Antibody substitutions against a molybdopterin synthase catalytic subunit

The target was the molybdopterin synthase catalytic subunit from Hippea: MFDLNNELKKIKEESNKGNLGMILVHNGVVRATSKNGKPIKQMIVSYDEKKLDELIERINALDYIEKSIIWINKGKLNIGDDIMYVIMAGNRRKDLLPLFEQTIETIKNEIVKEAEE

The starting antibody Fv, numbered sequentially along each chain, was: VH: EVQLQESGPSLVKPSQTLSLTCSVTGDSRSGRYWSWIRKFPGNKLEYMGYISNSGSTNYHPSLKSRISITRDTSKNQHYLQLSSVTTEDTATYYCANLDNAYWGEGTLVTVSA VL: DIVLTQSPATLSVTPGDSVSLSCRASQSVGIFRHWYQQKSHESPRLLIKYASVLESGIPSRFSGSGSGTDFTLSINSVETEDFGMYFCQQLSLYSATFGGGTKLEIK

Structure prediction before any mutation:
Amino acid sequence: MFDLNNELKKIKEESNKGNLGMILVHNGVVRATSKNGKPIKQMIVSYDEKKLDELIERINALDYIEKSIIWINKGKLNIGDDIMYVIMAGNRRKDLLPLFEQTIETIKNEIVKEAEE
Amino acid sequence: EVQLQESGPSLVKPSQTLSLTCSVTGDSRSGRYWSWIRKFPGNKLEYMGYISNSGSTNYHPSLKSRISITRDTSKNQHYLQLSSVTTEDTATYYCANLDNAYWGEGTLVTVSA
Amino acid sequence: DIVLTQSPATLSVTPGDSVSLSCRASQSVGIFRHWYQQKSHESPRLLIKYASVLESGIPSRFSGSGSGTDFTLSINSVETEDFGMYFCQQLSLYSATFGGGTKLEIK
Repeated sequence: MFDLNNELKKIKEESNKGNLGMILVHNGVVRATSKNGKPIKQMIVSYDEKKLDELIERINALDYIEKSIIWINKGKLNIGDDIMYVIMAGNRRKDLLPLFEQTIETIKNEIVKEAEE
Repeated sequence: EVQLQESGPSLVKPSQTLSLTCSVTGDSRSGRYWSWIRKFPGNKLEYMGYISNSGSTNYHPSLKSRISITRDTSKNQHYLQLSSVTTEDTATYYCANLDNAYWGEGTLVTVSA
Repeated sequence: DIVLTQSPATLSVTPGDSVSLSCRASQSVGIFRHWYQQKSHESPRLLIKYASVLESGIPSRFSGSGSGTDFTLSINSVETEDFGMYFCQQLSLYSATFGGGTKLEIK
């Protein structure tokens, strides 16, 4: 199980003093209905582990990033279960928000596969 | 504020080893991958390889038999060696951190008899 | 291996024209897609990062778009200082690839 509060503590403890200005968190959650409004019972989640590791490593190599963490809940998920957490910690909103948006888009379109049942 | 500077000879004879130094100054706290890139006379860029802060290397497959990238952390320098050069290796050589788009000024190396 | 194909190879324009430069990847590439400008005797200058994010200090007449295999650099109302070479780039964990370049020249 992913422990968001513990990960936030670690980021604050391990970051360079004075350089951490914000932390962005995206939490994907299984909805009760599909895009078409039809009920769903479960979601099956898988992801490309090598693409994910590459994405995390390259984000963490940026000077304005203090830490990024991406966790994906692989397997069969029920309504209300967490699908993923994307955490991006850094200095300034103007640097982080565009990267954060592109990162989430890439995860959804190219890394994660979701099958609704 | 991160600055990169290439240095080394501008003329190398065929069959010799081309050796270049990249000196890094400024705050590079998150810089992890230090790369060499070259630009040929026809304005084509070729990625050559990197060395990481941990000392791991990765080389372009076409150069793997001739290239060596090394580092000296105490001097904040990394080095390119390209063996058995030919006139086709004539290019402007850049060191760079591609993740953060830090580039050196480039140095022209001519391979000529 | 990822190959980046840029088109056109040369683009001749009059200052004030608006232009688009194309980059096509041989397979889908991730977020790390960049555009560089390189003028004679200068190092490459980053214009656009992550396909669409304008680098600090770059004029707003430059913009980027695209995803997957296709991405585009647009220049709205070309100025005389914009003439030069333009390269697209991708970064993956163990490699970088540059496109063959587009020369933007005065008509």

All complexes were modeled, and the binding outcomes drawn from them are predictions, not measurements.

Round 1. VH S30N replaced a CDR-H1 serine that hydrogen-bonded to target Asp63, including its backbone. The Fv was predicted to bind more readily, and this became the running best. The asparagine packed against target Ala61, Leu62 and Asp63 and bonded to the backbone of Leu62 and Ile65, while its own backbone held Asp63. The longer amide probably suited this loop's exposed peptide groups.

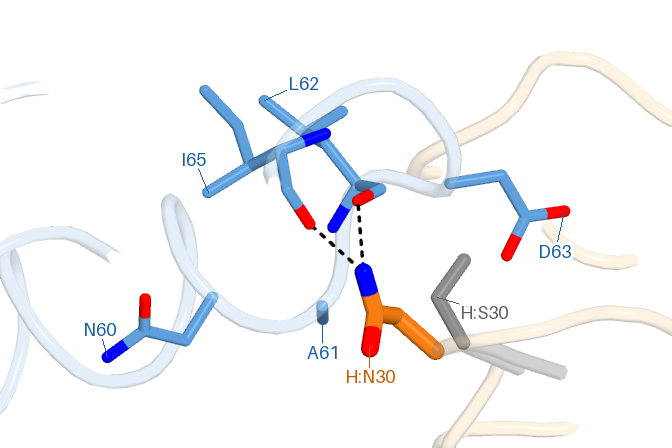
VH S30N beside target Asn60 to Asp63 and Ile65, with the old side chain gray, the new one orange and target residues blue. Dashes in these pictures mark polar contacts in a single prediction; only those that persist from model to model count as bonds in the text.

Round 2. VH Y33F took the hydroxyl off a CDR-H1 tyrosine that packed against and hydrogen-bonded to target Glu57. The computed verdict was reduced binding. The ring now lay against target Arg58 and Ala61, and VH Arg32 lost its salt bridge to Glu57. In this setting, the new packing apparently did not make up for the lost polar contacts.

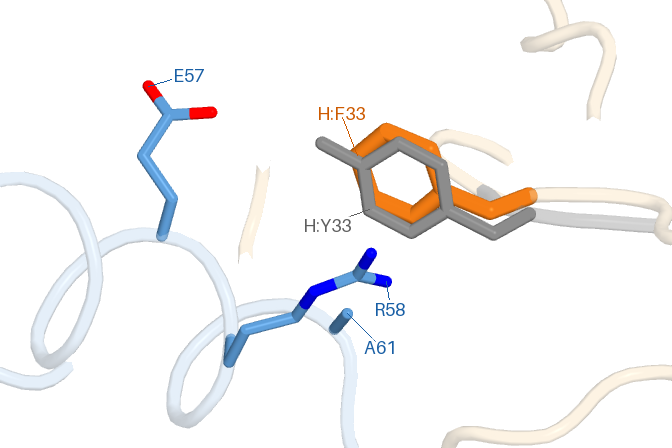
VH Y33F with target Glu57, Arg58 and Ala61.

Round 3. VH N100S was paired with VL G30Y. The CDR-H3 asparagine had bonded to the backbone of target Ala61 and Asp63 and packed on Leu62 and Asp63; the CDR-L1 glycine only grazed target Glu110. This variant's predicted binding was weaker than that of the running best. The serine bonded only to Asp63, the tyrosine met target Lys51, Thr106 and Glu110, and the Fv shifted. Either substitution could have been responsible.

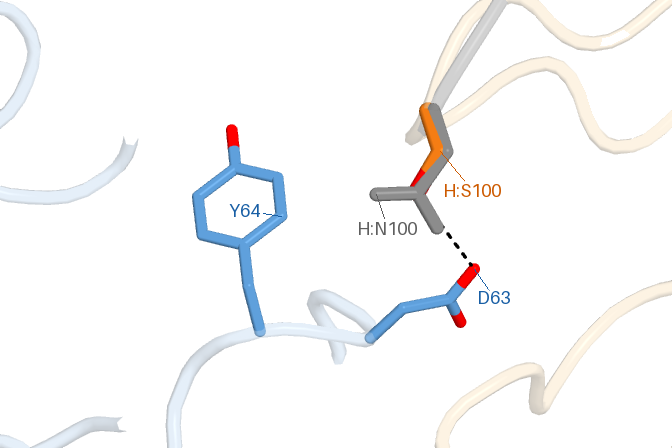
VH N100S with target Asp63 and Tyr64, the old binder laid onto the new pose.

Round 4. VH N53Y enlarged a CDR-H2 residue that had no stable contact with the target. Predicted affinity decreased. The tyrosine merely brushed target Glu57, while VH Arg29 traded its salt bridge with target Glu66 for one with Asp63. Any cost probably came from that rearrangement of CDR-H1.

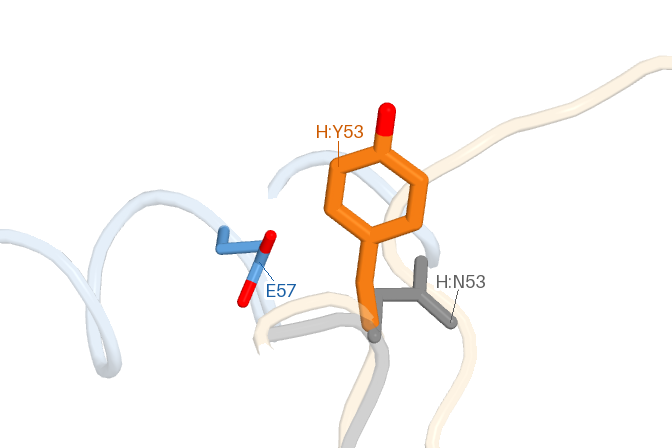
VH N53Y near target Glu57, the old binder laid onto the new pose.

Round 5. VL F32P replaced a CDR-L1 ring that rested on target Arg58. Introducing proline lowered the predicted affinity. It packed against target Gln102 instead, the Fv shifted, and VH Ser28 and Arg29 lost bonds to target Asp63 and Glu66. Proline likely could not cover the helix as the ring had, and may have strained the loop.

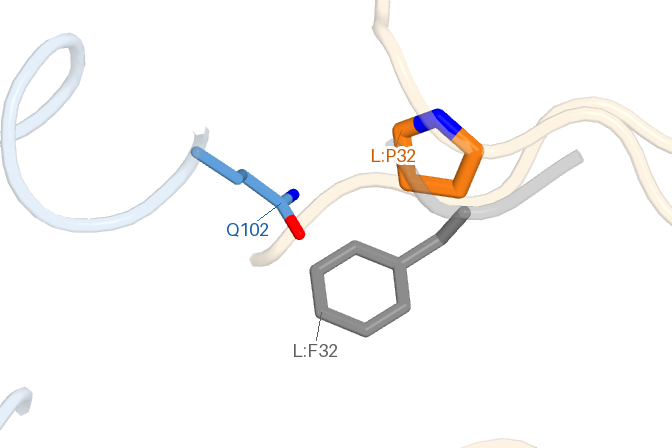
VL F32P with target Gln102, the old binder laid onto the new pose.

Round 6. VH R29K altered a CDR-H1 arginine that formed a salt bridge with target Glu66 and bonded through its backbone to Asp63. The model suggested looser binding. The lysine turned to the backbone of target Asn60, Leu62 and Ile65, and VH Arg32 let go of Glu57 and Asn60. The charge was conserved, so the loss may have reflected where it settled.

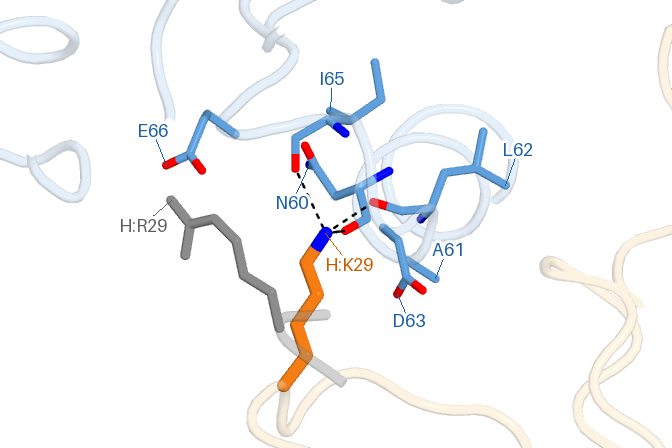
VH R29K with target Asn60 to Asp63, Ile65 and Glu66.

Round 7. VH Y33F, again removing the hydroxyl bonded to target Glu57, was combined with VH S54D, at a CDR-H2 position without steady contacts. The Fv was predicted to bind more readily, and both were carried forward. The phenylalanine packed across target Glu57, Arg58 and Ala61, while the aspartate found no lasting partner. Since Y33F alone had fared worse, the aspartate seemed to matter, at least in this pairing, but the contacts did not show how.

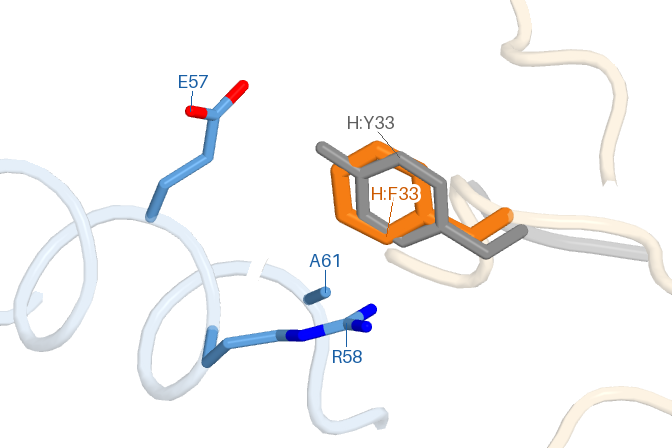
VH Y33F with target Glu57, Arg58 and Ala61.

Round 8. VH N53Y was tried on the new running best, where the asparagine still had no steady partner. The predicted verdict was essentially unchanged binding, and it was not kept. The tyrosine again skimmed target Glu57, and VH Arg32 gained packing on Asn60 and Ala61. The ring seemed too peripheral to help in either background.

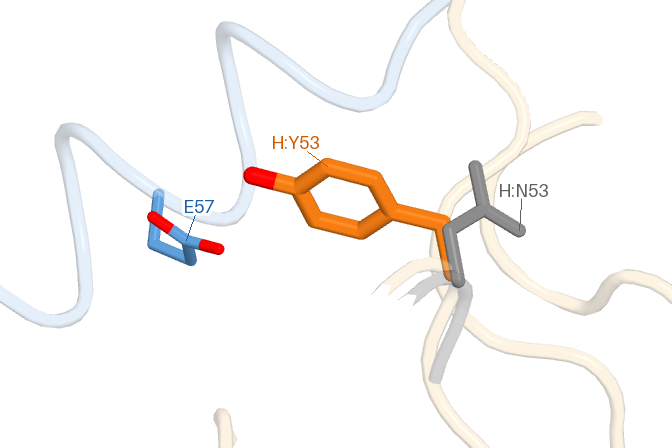
VH N53Y near target Glu57.

Round 9. VL F32Y added a hydroxyl to the ring now nestled against target Leu55, Arg58 and Ile59. Modeled binding was weaker than that of the running best. The tyrosine packed on target Leu99 instead, and VL Ile31 lost touch with Gln102. This largely greasy patch probably had no good place for a hydroxyl.

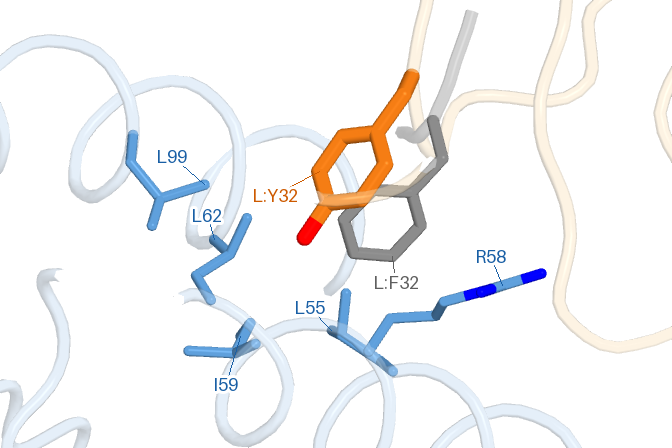
VL F32Y with target Leu55, Arg58, Ile59, Leu62 and Leu99.

Round 10. VL S95H changed a CDR-L3 serine in marginal contact with target Arg58. Predicted affinity was roughly maintained, and the running best stood. The histidine made no persistent contact, suggesting that this side chain contributed little.

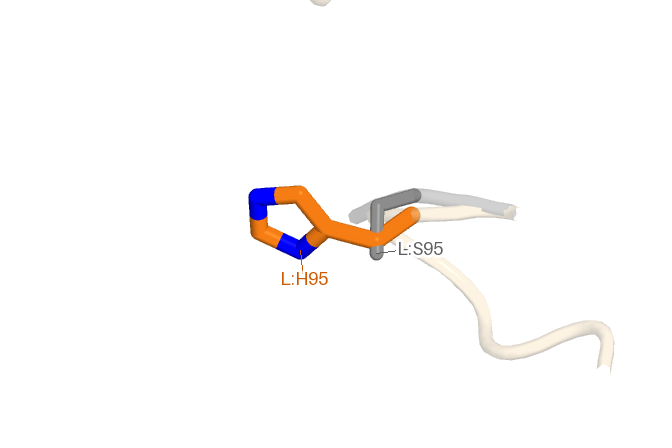
VL S95H, with no target residue close enough to be drawn.

Round 11. VH R29Q and VH N30Q changed both the arginine paired with target Glu66 and the asparagine bonded along the Leu62 to Ile65 loop. Together they sharply lowered the predicted affinity. VH Gln29 hardly reached target Asp63, VH Gln30 had no steady contact, and VH Ser28, Gly31 and Arg32 also lost bonds. Losing the charge and lengthening the amide probably unseated CDR-H1, though their shares could not be separated.

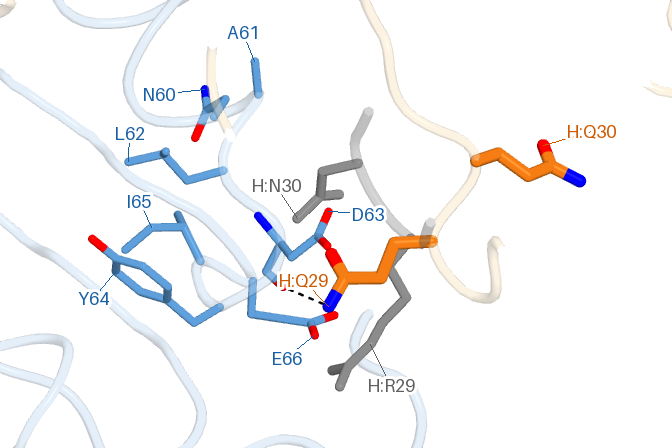
VH R29Q and N30Q with target Asn60 to Glu66.

Round 12. VL S28T and VL R33N altered CDR-L1 residues that lightly touched target Glu110 and Gln102, respectively. The model pointed to looser binding. The threonine stayed marginal and the asparagine made no steady contact, while VL Phe32 left target Arg58 and gained Leu99. The damage was perhaps indirect, and could not be assigned to either substitution.

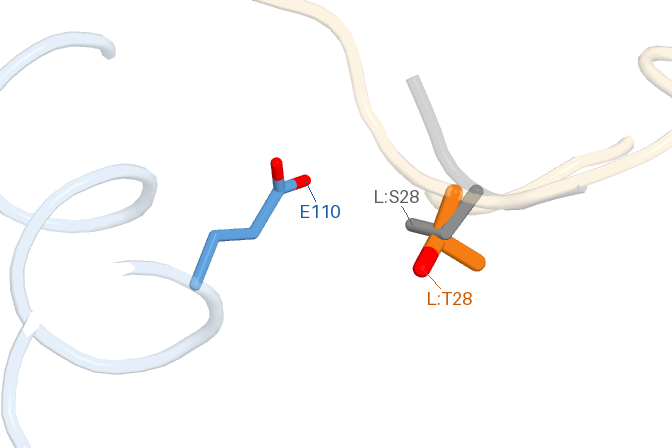
VL S28T near target Glu110, the old binder laid onto the new pose.

Round 13. VH R29K was tried again, with the arginine still engaging target Asp63 and Glu66. The Fv was expected to bind about as before, and arginine was retained. This time lysine preserved both the backbone bond and the salt bridge, which probably explained the contrast with round 6.

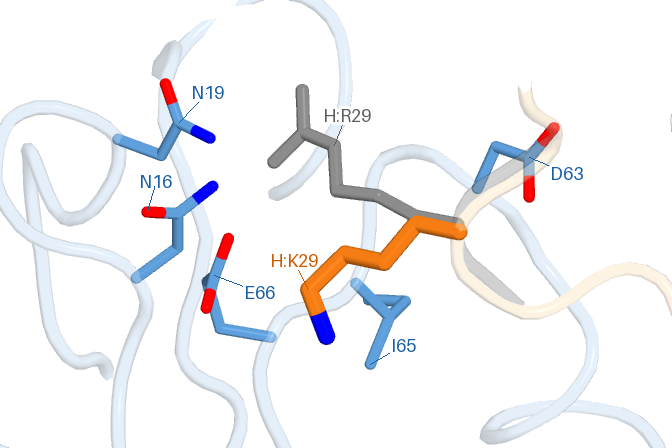
VH R29K with target Asn16, Asn19, Asp63, Ile65 and Glu66.

Round 14. VH R32E reversed the charge of a CDR-H1 residue salt-bridged to target Glu57. The computed verdict was little change in binding, and the running best stayed. The glutamate only grazed target Ala61. The bridge was apparently dispensable here, as solvent-exposed ion pairs often are.

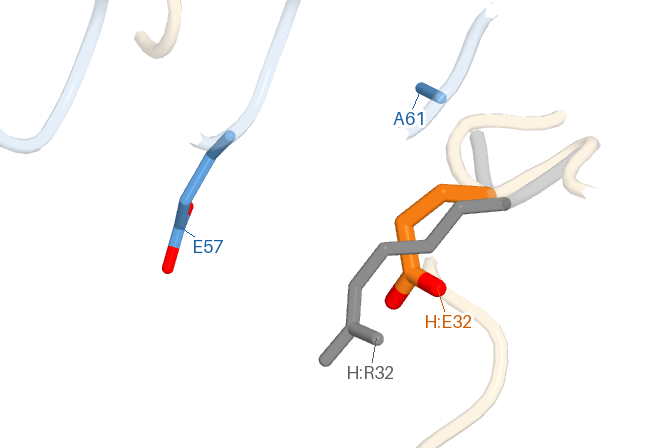
VH R32E with target Glu57 and Ala61.

Round 15. VL R33I replaced the arginine at the fringe of target Gln102. Predicted binding was weaker than that of the running best. The isoleucine had no lasting contact, and so small a change did not explain the result. Taken with round 12, it suggested that the arginine might support CDR-L1 or supply useful charge.

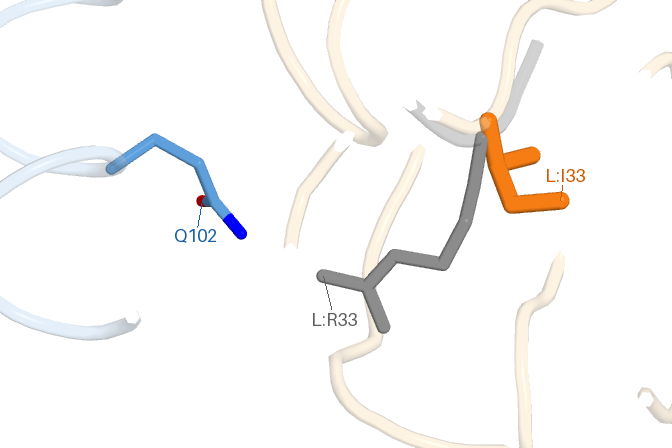
VL R33I near target Gln102.

Round 16. VL S92R replaced a CDR-L3 serine whose backbone bonded to target Arg58. Predicted affinity held about level, and the substitution was not adopted. The bond disappeared and the arginine just reached target Lys51, so the original contact was probably not essential.

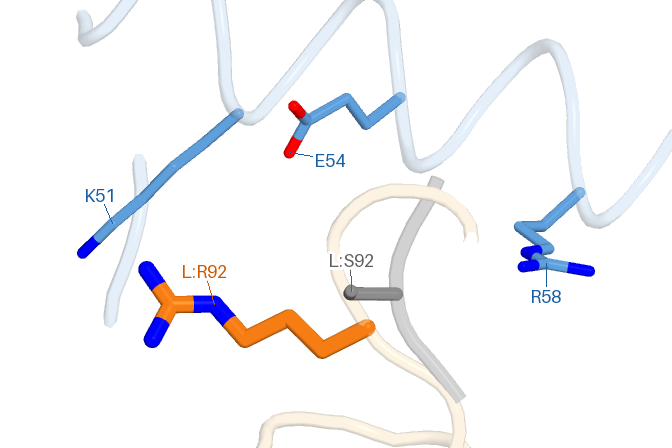
VL S92R with target Lys51, Glu54 and Arg58.

Round 17. VL L93F changed a CDR-L3 leucine that packed on target Glu54 and Glu57 and bonded to Glu54 through its backbone. It raised the predicted affinity and was kept. The phenylalanine retained only the backbone bond, but VL Tyr94 gained hydrogen bonds to target Glu54 and Glu57, and VL Ser28 to Glu110. Although some contacts with target Arg58 were lost, the ring probably helped by reseating the VL loops.

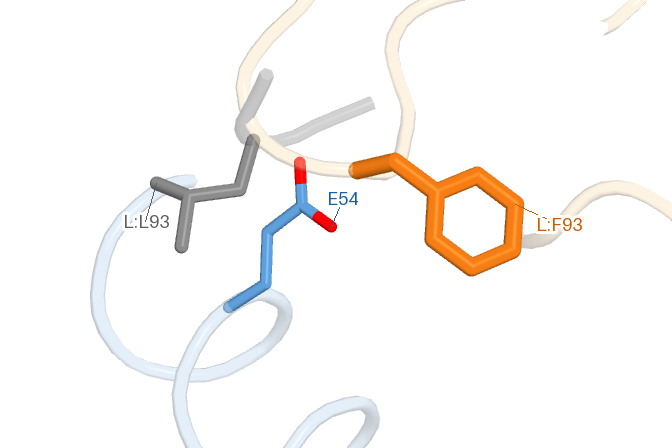
VL L93F with target Glu54, the old binder laid onto the new pose.

The best design overall carried VH S30N, Y33F and S54D with VL L93F. It had a confidently modeled interface and was predicted to bind far better than the starting Fv.

Its sequence was: VH: EVQLQESGPSLVKPSQTLSLTCSVTGDSRNGRFWSWIRKFPGNKLEYMGYISNDGSTNYHPSLKSRISITRDTSKNQHYLQLSSVTTEDTATYYCANLDNAYWGEGTLVTVSA VL: DIVLTQSPATLSVTPGDSVSLSCRASQSVGIFRHWYQQKSHESPRLLIKYASVLESGIPSRFSGSGSGTDFTLSINSVETEDFGMYFCQQLSFYSATFGGGTKLEIK

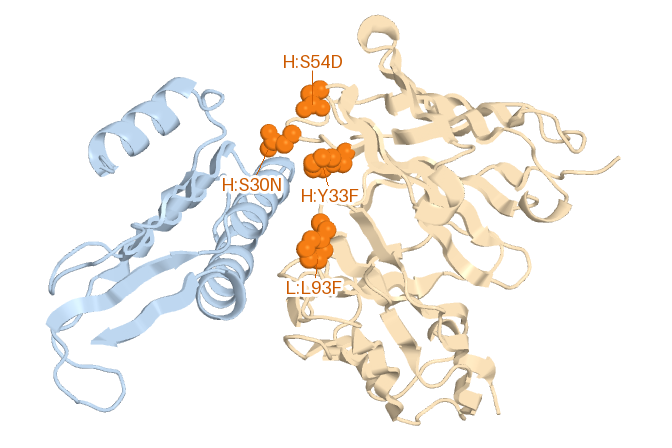
The final complex, with the target pale blue, the binder pale orange and side chains that differ from the start as orange spheres.

The predictions favored a network of hydrogen bonds around target Asp63 and the neighboring loop backbone. Asparagine suited VH 30 and was present at VH 100, with VH Ser28 and Tyr102 also bonding to Asp63. A positive side chain fitted VH 29, arginine more reliably than lysine.

Along the target helix from Glu54 to Ala61, the models preferred phenylalanine at VL 32, at VL 93 and, when accompanied by VH Asp54, at VH 33. VH Asp99 paired with target Arg58, and VL Tyr94 bonded to the helix's glutamates. VL Ile31, Tyr50, Ser52 and Val53 covered the target helix around Pro98 to Thr103, though they were never varied.

The predictions argued against glutamines at VH 29 and 30 together, proline or tyrosine at VL 32, and replacing VL Arg33. Larger side chains at VH 53, VL 92 and VL 95 brought no predicted gain.